Scientist: The target is an N-acyl-L-amino acid amidohydrolase from Bacillales: MTDRFQLAYEKEQDMIETRRYLHQYPELSFQEKHTHDYIVERLQKLNFQIDAHVGQNGILARISGEEPGPTIALRADFDALPIEDLKDVPYRSKVPGVMHACGHDGHTSILLTVAELLHAHQSELKGTVVLIFQYGEELTPGGAQEMIADNALMGVDKIYGNHLWTGYPTGTIHTRPRAYDGTAR

The starting minibinder is: QFDFDDDDNVFIFELYVFYKKDGGGLRMTRYIFSFPYDDDDDDDDKALARVALIMYLPVMYTLKNY

Co-folded model of the target and the binder:
């Protein structure tokens, strides 16, 4: 129990390094070759069953425990935007005119760390976790439709996703329960 | 759920859950978490471990007790 909290915090510096690496080398939707290969290489060190060619450029990675149970998916995106990175930091994008302005570098770093935690505690699972790394999120039609057409959600009972940004606007409260008709982010 | 009148900076984390309904459509519920951060040089790096735990722990609870 408490060892999981400690394990995650021990990984924080590695997570920052991963995010900053991805931030330096962003790739546009449908052009994410090196980001794709990096994610696959990180996952190959873990006990996942990997399908690295879902749709055009999507990745599914599966890990199961010893007992049967539900299948839950966790999702991150990894494409960048055609935006010039003007941050005055050493890890600023090295690709002119391209930047992870929507935080997909953070989403990917988080999900890779979750993959490491799942690997470390695999024997405790009753069921299956599917990691979905989605290309082409920023464009319409995007990568999600192609991955779904390629059976990315087959057997999946729930999908969890996340979205990061800094700060609320002063004086605003955000709660947004909604029905959403088939587009994953 | 959130109180932002304080002087503290906060990160915003959205956890969204998609689940299938009859007829193949997806439904989404969105949960919003906020937590404070120190004023340091890079807000994008803050809270990465905490968000990883927020994603990991509910999954493990579900798969250990389902």

Colleague: All structures and outcomes here are predictions from a structural model, plausible but untested by experiment.

Scientist: The first trial changes the binder's phenylalanine 2 to leucine, isoleucine 12 to valine and alanine 52 to threonine. What happens?

Colleague: Phe2 has no stable partner, Ile12 pairs its backbone with target Trp165 and lies against it, and Ala52 grazes the target helices. The set is predicted to be neutral, so the start remains the reference. Val12 keeps the pairing, which needs no particular side chain, and Thr52 meets target Thr113.

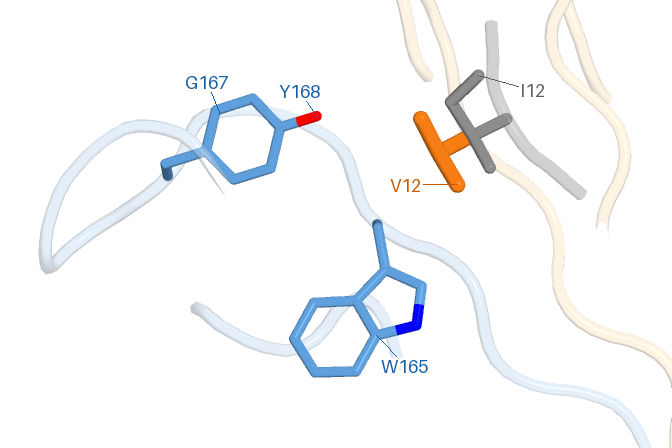
Isoleucine 12 to valine beside Trp165, with the old side chain gray, the new one orange and target residues blue. The close-ups each come from a single predicted structure, whose polar contacts are dashed; the text goes by what most predictions agree on, which may be fewer bonds.

Scientist: What about tyrosine 16, alanine 49, proline 58 and tyrosine 66, each to phenylalanine?

Colleague: Tyr16 pairs with target Gly161, Ala49 touches target Glu12, Pro58 lacks a partner, and Tyr66 rests on target Pro70. The calculation favors this design, which becomes the reference. Phe16 keeps its pairing. On the target, Phe49 spreads across Lys11, Glu12, Met15 and Thr113, Phe58 meets Tyr160, and Phe66 adds Ile72, Asp157 and Lys158. More buried surface probably helps, though no single change can be credited.

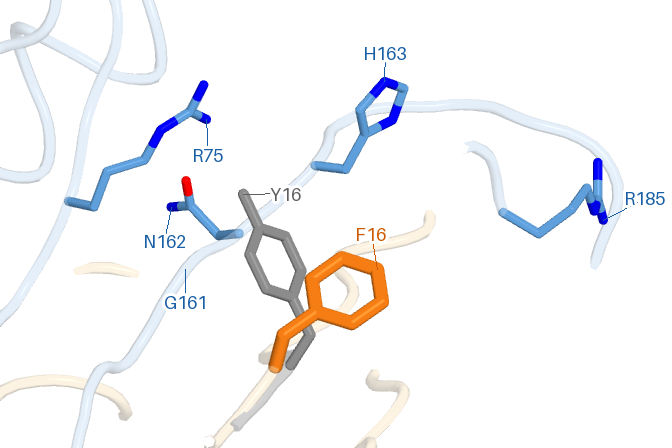
Tyrosine 16 to phenylalanine, near target Gly161, Asn162 and His163.

Scientist: And valine 10 to aspartate, serine 34 to arginine, leucine 48 to aspartate and threonine 62 to valine?

Colleague: Val10 touches target Tyr168, and Leu48 lies against target Met15, Arg19 and Ile110. Ser34 and Thr62 hydrogen-bond to target Thr172 and Tyr160, respectively. These changes are predicted to impair binding and are dropped. No reliable pose emerges, but burying a charge at 48 and removing hydrogen-bonding hydroxyls are plausible costs.

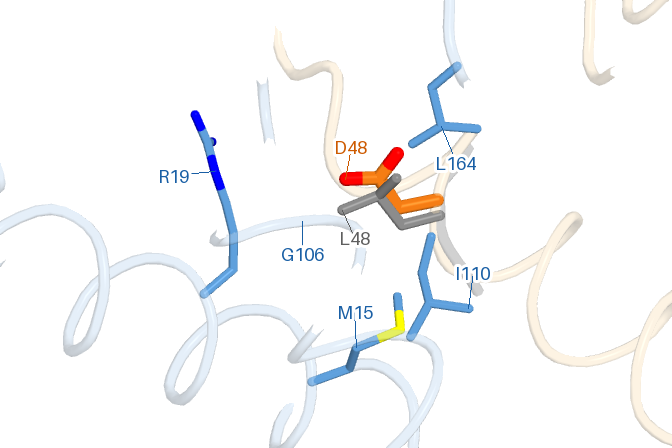
Leucine 48 to aspartate, with target Met15, Arg19 and Ile110.

Scientist: Suppose we change tyrosine 56 to isoleucine and phenylalanine 58 to methionine.

Colleague: Tyr56 covers target Leu117, Leu118 and His121, while Phe58 leans on target Tyr160. The pair is predicted to be deleterious, so the reference stands. The binder's placement becomes uncertain. Perhaps branched isoleucine cannot fill in for a flat ring, though the change at 58 may contribute.

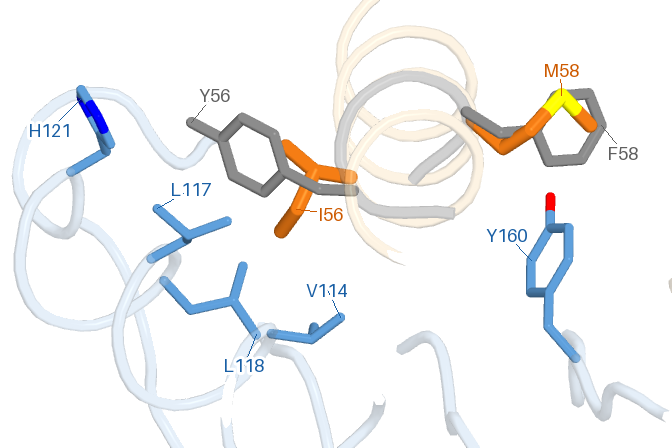
Tyrosine 56 to isoleucine and phenylalanine 58 to methionine, with target Leu117, Leu118, His121 and Tyr160.

Scientist: How about phenylalanine 4 to leucine, valine 10 to alanine and leucine 48 to methionine?

Colleague: Phe4 makes no lasting contact, Val10 touches target Tyr168 and Thr170, and Leu48 sits between the target helices. Predicted binding is essentially unchanged, and we keep the reference. Ala10 pairs its backbone with target Tyr168. Met48 retains leucine's partners and adds target Gly106, seemingly trading one adequate hydrophobic filler for another.

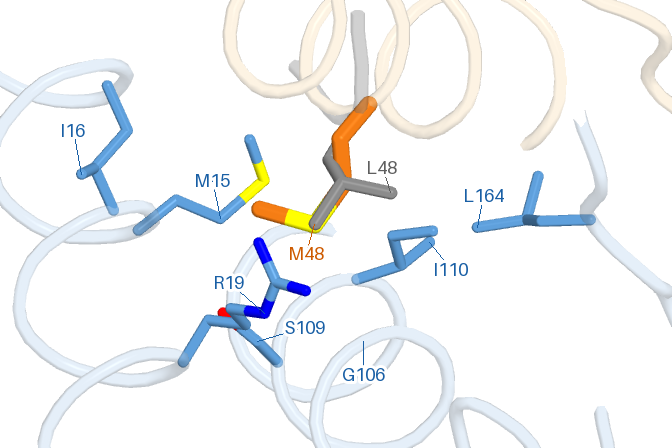
Leucine 48 to methionine, among target Met15, Arg19, Gly106 and Ile110.

Scientist: What follows from serine 34 to leucine and leucine 63 to tryptophan?

Colleague: Ser34, on the binder's second strand, hydrogen-bonds to target Thr172, and helical Leu63 nestles against target Pro70 and Ile72. This variant is predicted to bind worse and is set aside. The model cannot place it with confidence. Tryptophan may be too bulky, but both replacements of Ser34 accompany a setback, so the lost hydroxyl is also suspect.

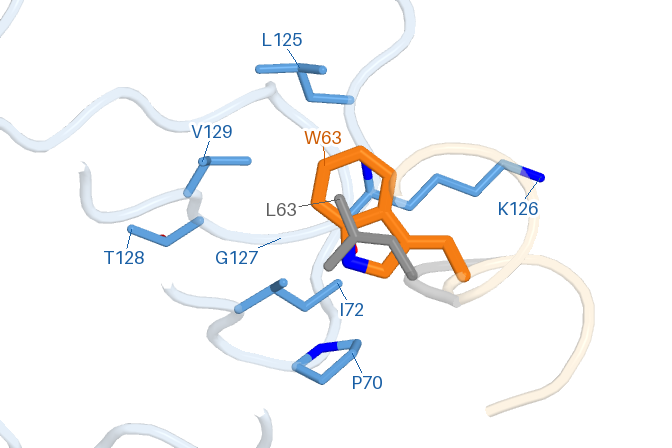
Leucine 63 to tryptophan, near target Pro70, Ile72 and Leu125.

Scientist: Consider aspartate 8 to proline, proline 36 to isoleucine, aspartate 42 to phenylalanine and phenylalanine 66 to threonine.

Colleague: The aspartates make little or no contact, Pro36 touches target Thr170, and Phe66 spans target Pro70, Ile72, Asp157 and Lys158. The calculation is indifferent, so the reference stays. Thr66 keeps only target Pro70, and Ile36 and Phe42 find no stable partner, suggesting that these peripheral contacts are dispensable.

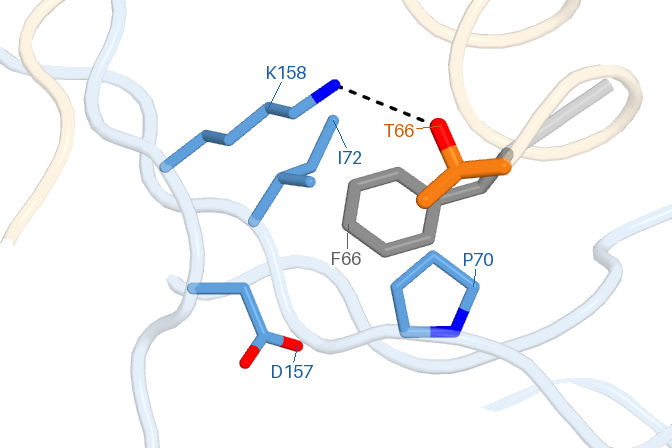
Phenylalanine 66 to threonine, with target Pro70, Ile72, Asp157 and Lys158.

Scientist: What of leucine 48 to tyrosine and threonine 62 to aspartate?

Colleague: Leu48 contacts target Met15, Arg19 and Ile110, while Thr62 touches target Ile72 and hydrogen-bonds to target Tyr160. Together the changes are predicted to improve binding, giving a new reference. Tyr48 reaches further, to target Gly106 and Leu164. Asp62 preserves the hydrogen bond and adds a salt bridge to target Lys158. Fuller packing, charge pairing or both could explain it.

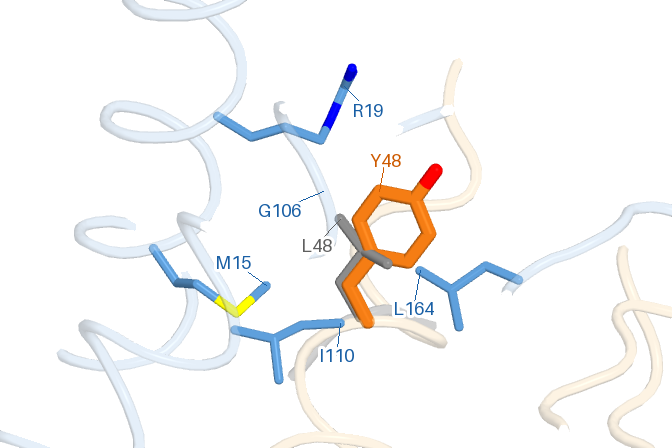
Leucine 48 to tyrosine, with target Met15, Arg19, Gly106, Ile110 and Leu164.

Scientist: And phenylalanine 11 to tyrosine with tyrosine 56 to phenylalanine?

Colleague: Phe11 lies over target Leu164 and Thr166, and Tyr56 over target Leu117, Leu118 and His121. The predicted effect is neutral, and neither is adopted here. Tyr11 retains only target Thr166, while Phe56 keeps all its partners. The ring at 56 apparently matters more than the hydroxyl.

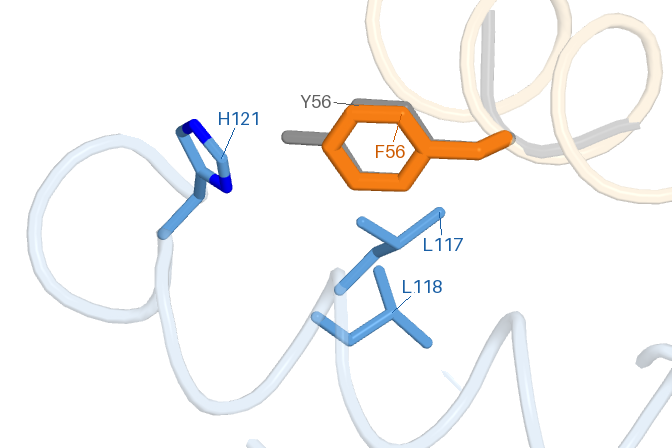
Tyrosine 56 to phenylalanine, against target Leu117, Leu118 and His121.

Scientist: Take threonine 29 to glutamate, isoleucine 32 to valine and aspartate 44 to leucine.

Colleague: Thr29 brushes target Arg178, Ile32 has no regular partner, and Asp44 skims target Thr166. The combination is predicted to be beneficial and becomes the reference. The new side chains hardly engage the target, so their contacts don't explain it. Elsewhere, binder Glu14 gains a hydrogen bond to target His163, and binder Asp41 a salt bridge to target Lys87.

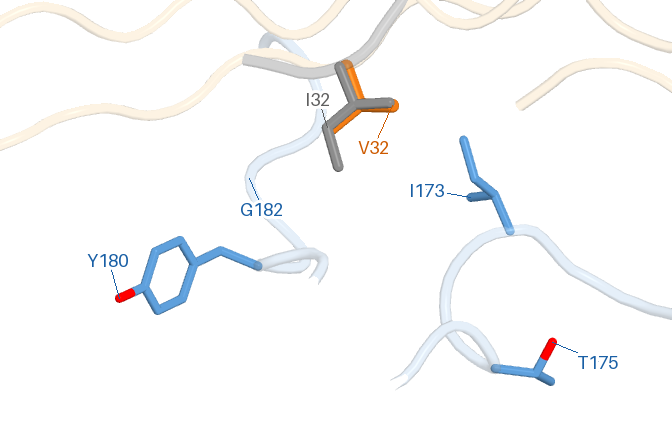
Isoleucine 32 to valine, near target Ile173, Thr175 and Tyr180.

Scientist: What about phenylalanine 11 to tyrosine, valine 17 to alanine and aspartate 45 to glutamate?

Colleague: Phe11 now touches target Leu164, Val17 meets target Lys158 and Tyr160, and Asp45 forms salt bridges with target Arg19 and Arg20. This design is predicted to bind better and takes over as the reference. Tyr11 adds target Thr166, Ala17 keeps valine's partners, and Glu45 holds its bridges while also lying against target Arg20. Its longer reach may help, as may a new salt bridge from binder Glu29 to target Lys158.

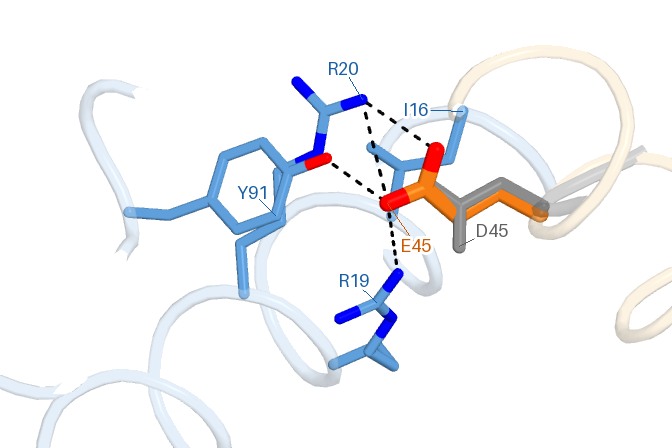
Aspartate 45 to glutamate, beside target Ile16, Arg19 and Arg20.

Scientist: And phenylalanine 49 to serine with phenylalanine 66 to tyrosine?

Colleague: Phe49 covers target Lys11, Glu12, Met15 and Thr113, and Phe66 contacts target Pro70, Asp157 and Lys158. The calculation shows no real preference, so the reference holds. Ser49 gives up nearly all that packing, while Tyr66 gains a hydrogen bond to the backbone of target Asp157. Either these offset each other or the ring at 49 matters less than it appears to.

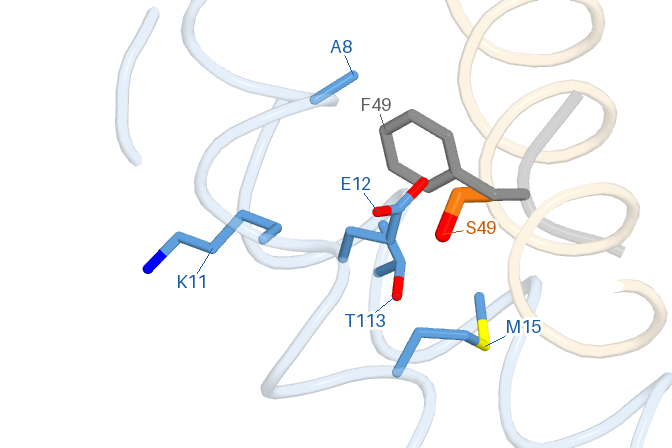
Phenylalanine 49 to serine, with target Lys11, Glu12, Met15 and Thr113.

Scientist: Suppose tyrosine 19, arginine 27 and tyrosine 31 each go to phenylalanine, and alanine 52 to proline.

Colleague: Tyr19 touches target Lys158, Arg27 and Tyr31 have no lasting partners, and Ala52 sits against target Ile110 and Thr113. The set is strongly disfavored by the calculation and is discarded. Pro52 keeps those contacts and adds target Met15, but binder Phe49 loses most of its packing. Proline lacks the amide hydrogen needed in mid-helix, so distortion is a likely cause, though the change is not isolated.

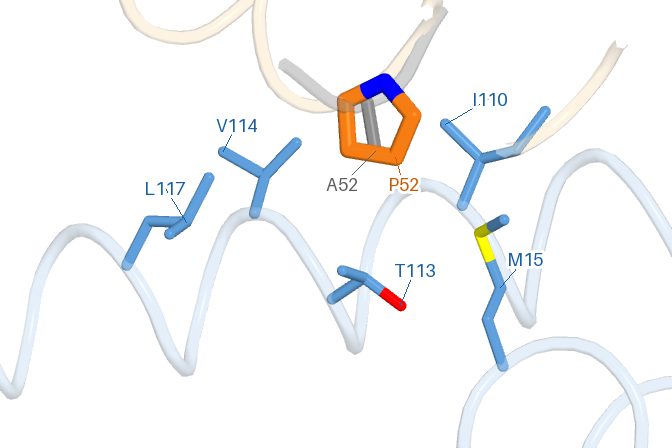
Alanine 52 to proline, near target Met15, Ile110 and Thr113.

Scientist: How do tyrosine 37 to glutamine and aspartate 41 to serine fare?

Colleague: Both sit in a loop, where Tyr37 now has no steady partner and Asp41 just reaches target Arg20 and Tyr91. They are predicted to be neutral and are not kept. Gln37 stays unengaged, and Ser41 makes a backbone hydrogen bond to target Arg20, which presumably asks little of the side chain.

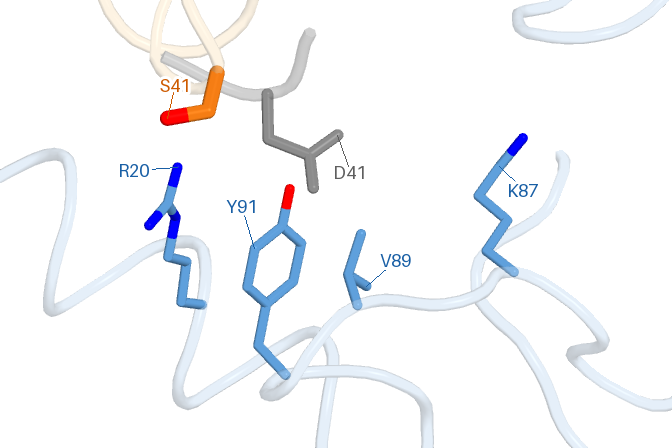
Aspartate 41 to serine, near target Arg20, Lys87 and Tyr91.

Scientist: And valine 51 to alanine with tyrosine 56 to phenylalanine?

Colleague: Val51 contacts target Ile110, and Tyr56 still covers target Leu117, Leu118 and His121. The pair is predicted to improve binding and is carried forward. Both keep their partners, but the pose shifts, bringing binder Phe35 onto target Leu164 and binder Lys46 onto target Glu12. Since Phe56 appears in an earlier neutral trial, the smaller Ala51 may be what lets the helix settle, although the background differs.

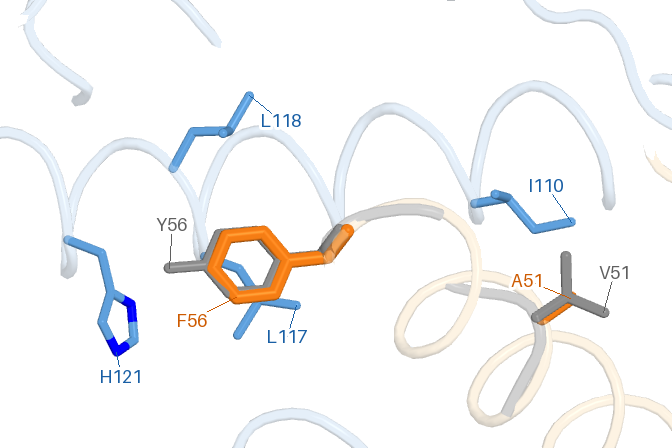
Valine 51 to alanine and tyrosine 56 to phenylalanine, with target Ile110, Leu117, Leu118 and His121.

Scientist: Which design is best overall?

Colleague: That last one, which has a confidently modelled interface and is predicted to bind far better than the start: QFDFDDDDNVYIFELFAFYKKDGGGLRMERYVFSFPYDDDDDDLEKAYFRAALIMFLFVMYDLKNF

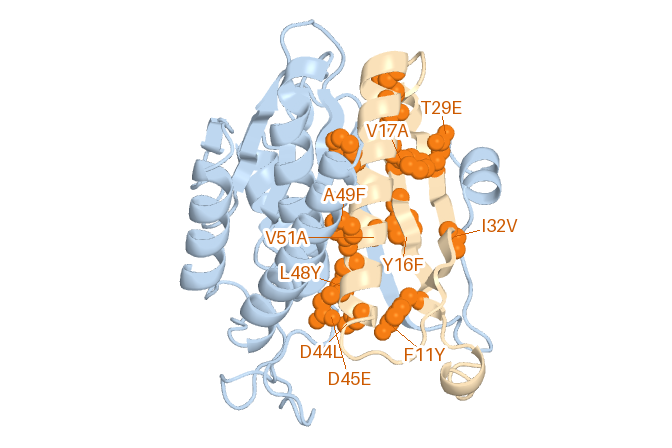
The whole final complex, with the target pale blue, the binder pale orange and side chains that differ from the start as orange spheres.

Scientist: So what does this target want from a binder?

Colleague: The predictions favor a strand, binder residues 10 to 18, paired backbone to backbone along target Ile159 to Gly167, plus a helix that is hydrophobic in the middle and acidic toward its ends. On that helix, they favor a large hydrophobic or aromatic residue at 48, small ones at 51 and 52 against target Ile110, and a ring at 56 over target Leu117, Leu118 and His121. Met55, Phe58, Val59 and Leu63 extend the binder's packing. Glutamate at 45 pairs with target Arg19 and Arg20, and aspartate at 62 with target Lys158 and Tyr160. Positions 49 and 66 and the sampled loop sites look more tolerant.

The calculation disfavors designs with proline at 52, aspartate at 48, isoleucine at 56, tryptophan at 63 or a bulky replacement for Ser34. Each comes with other changes, so these are cautions rather than established causes.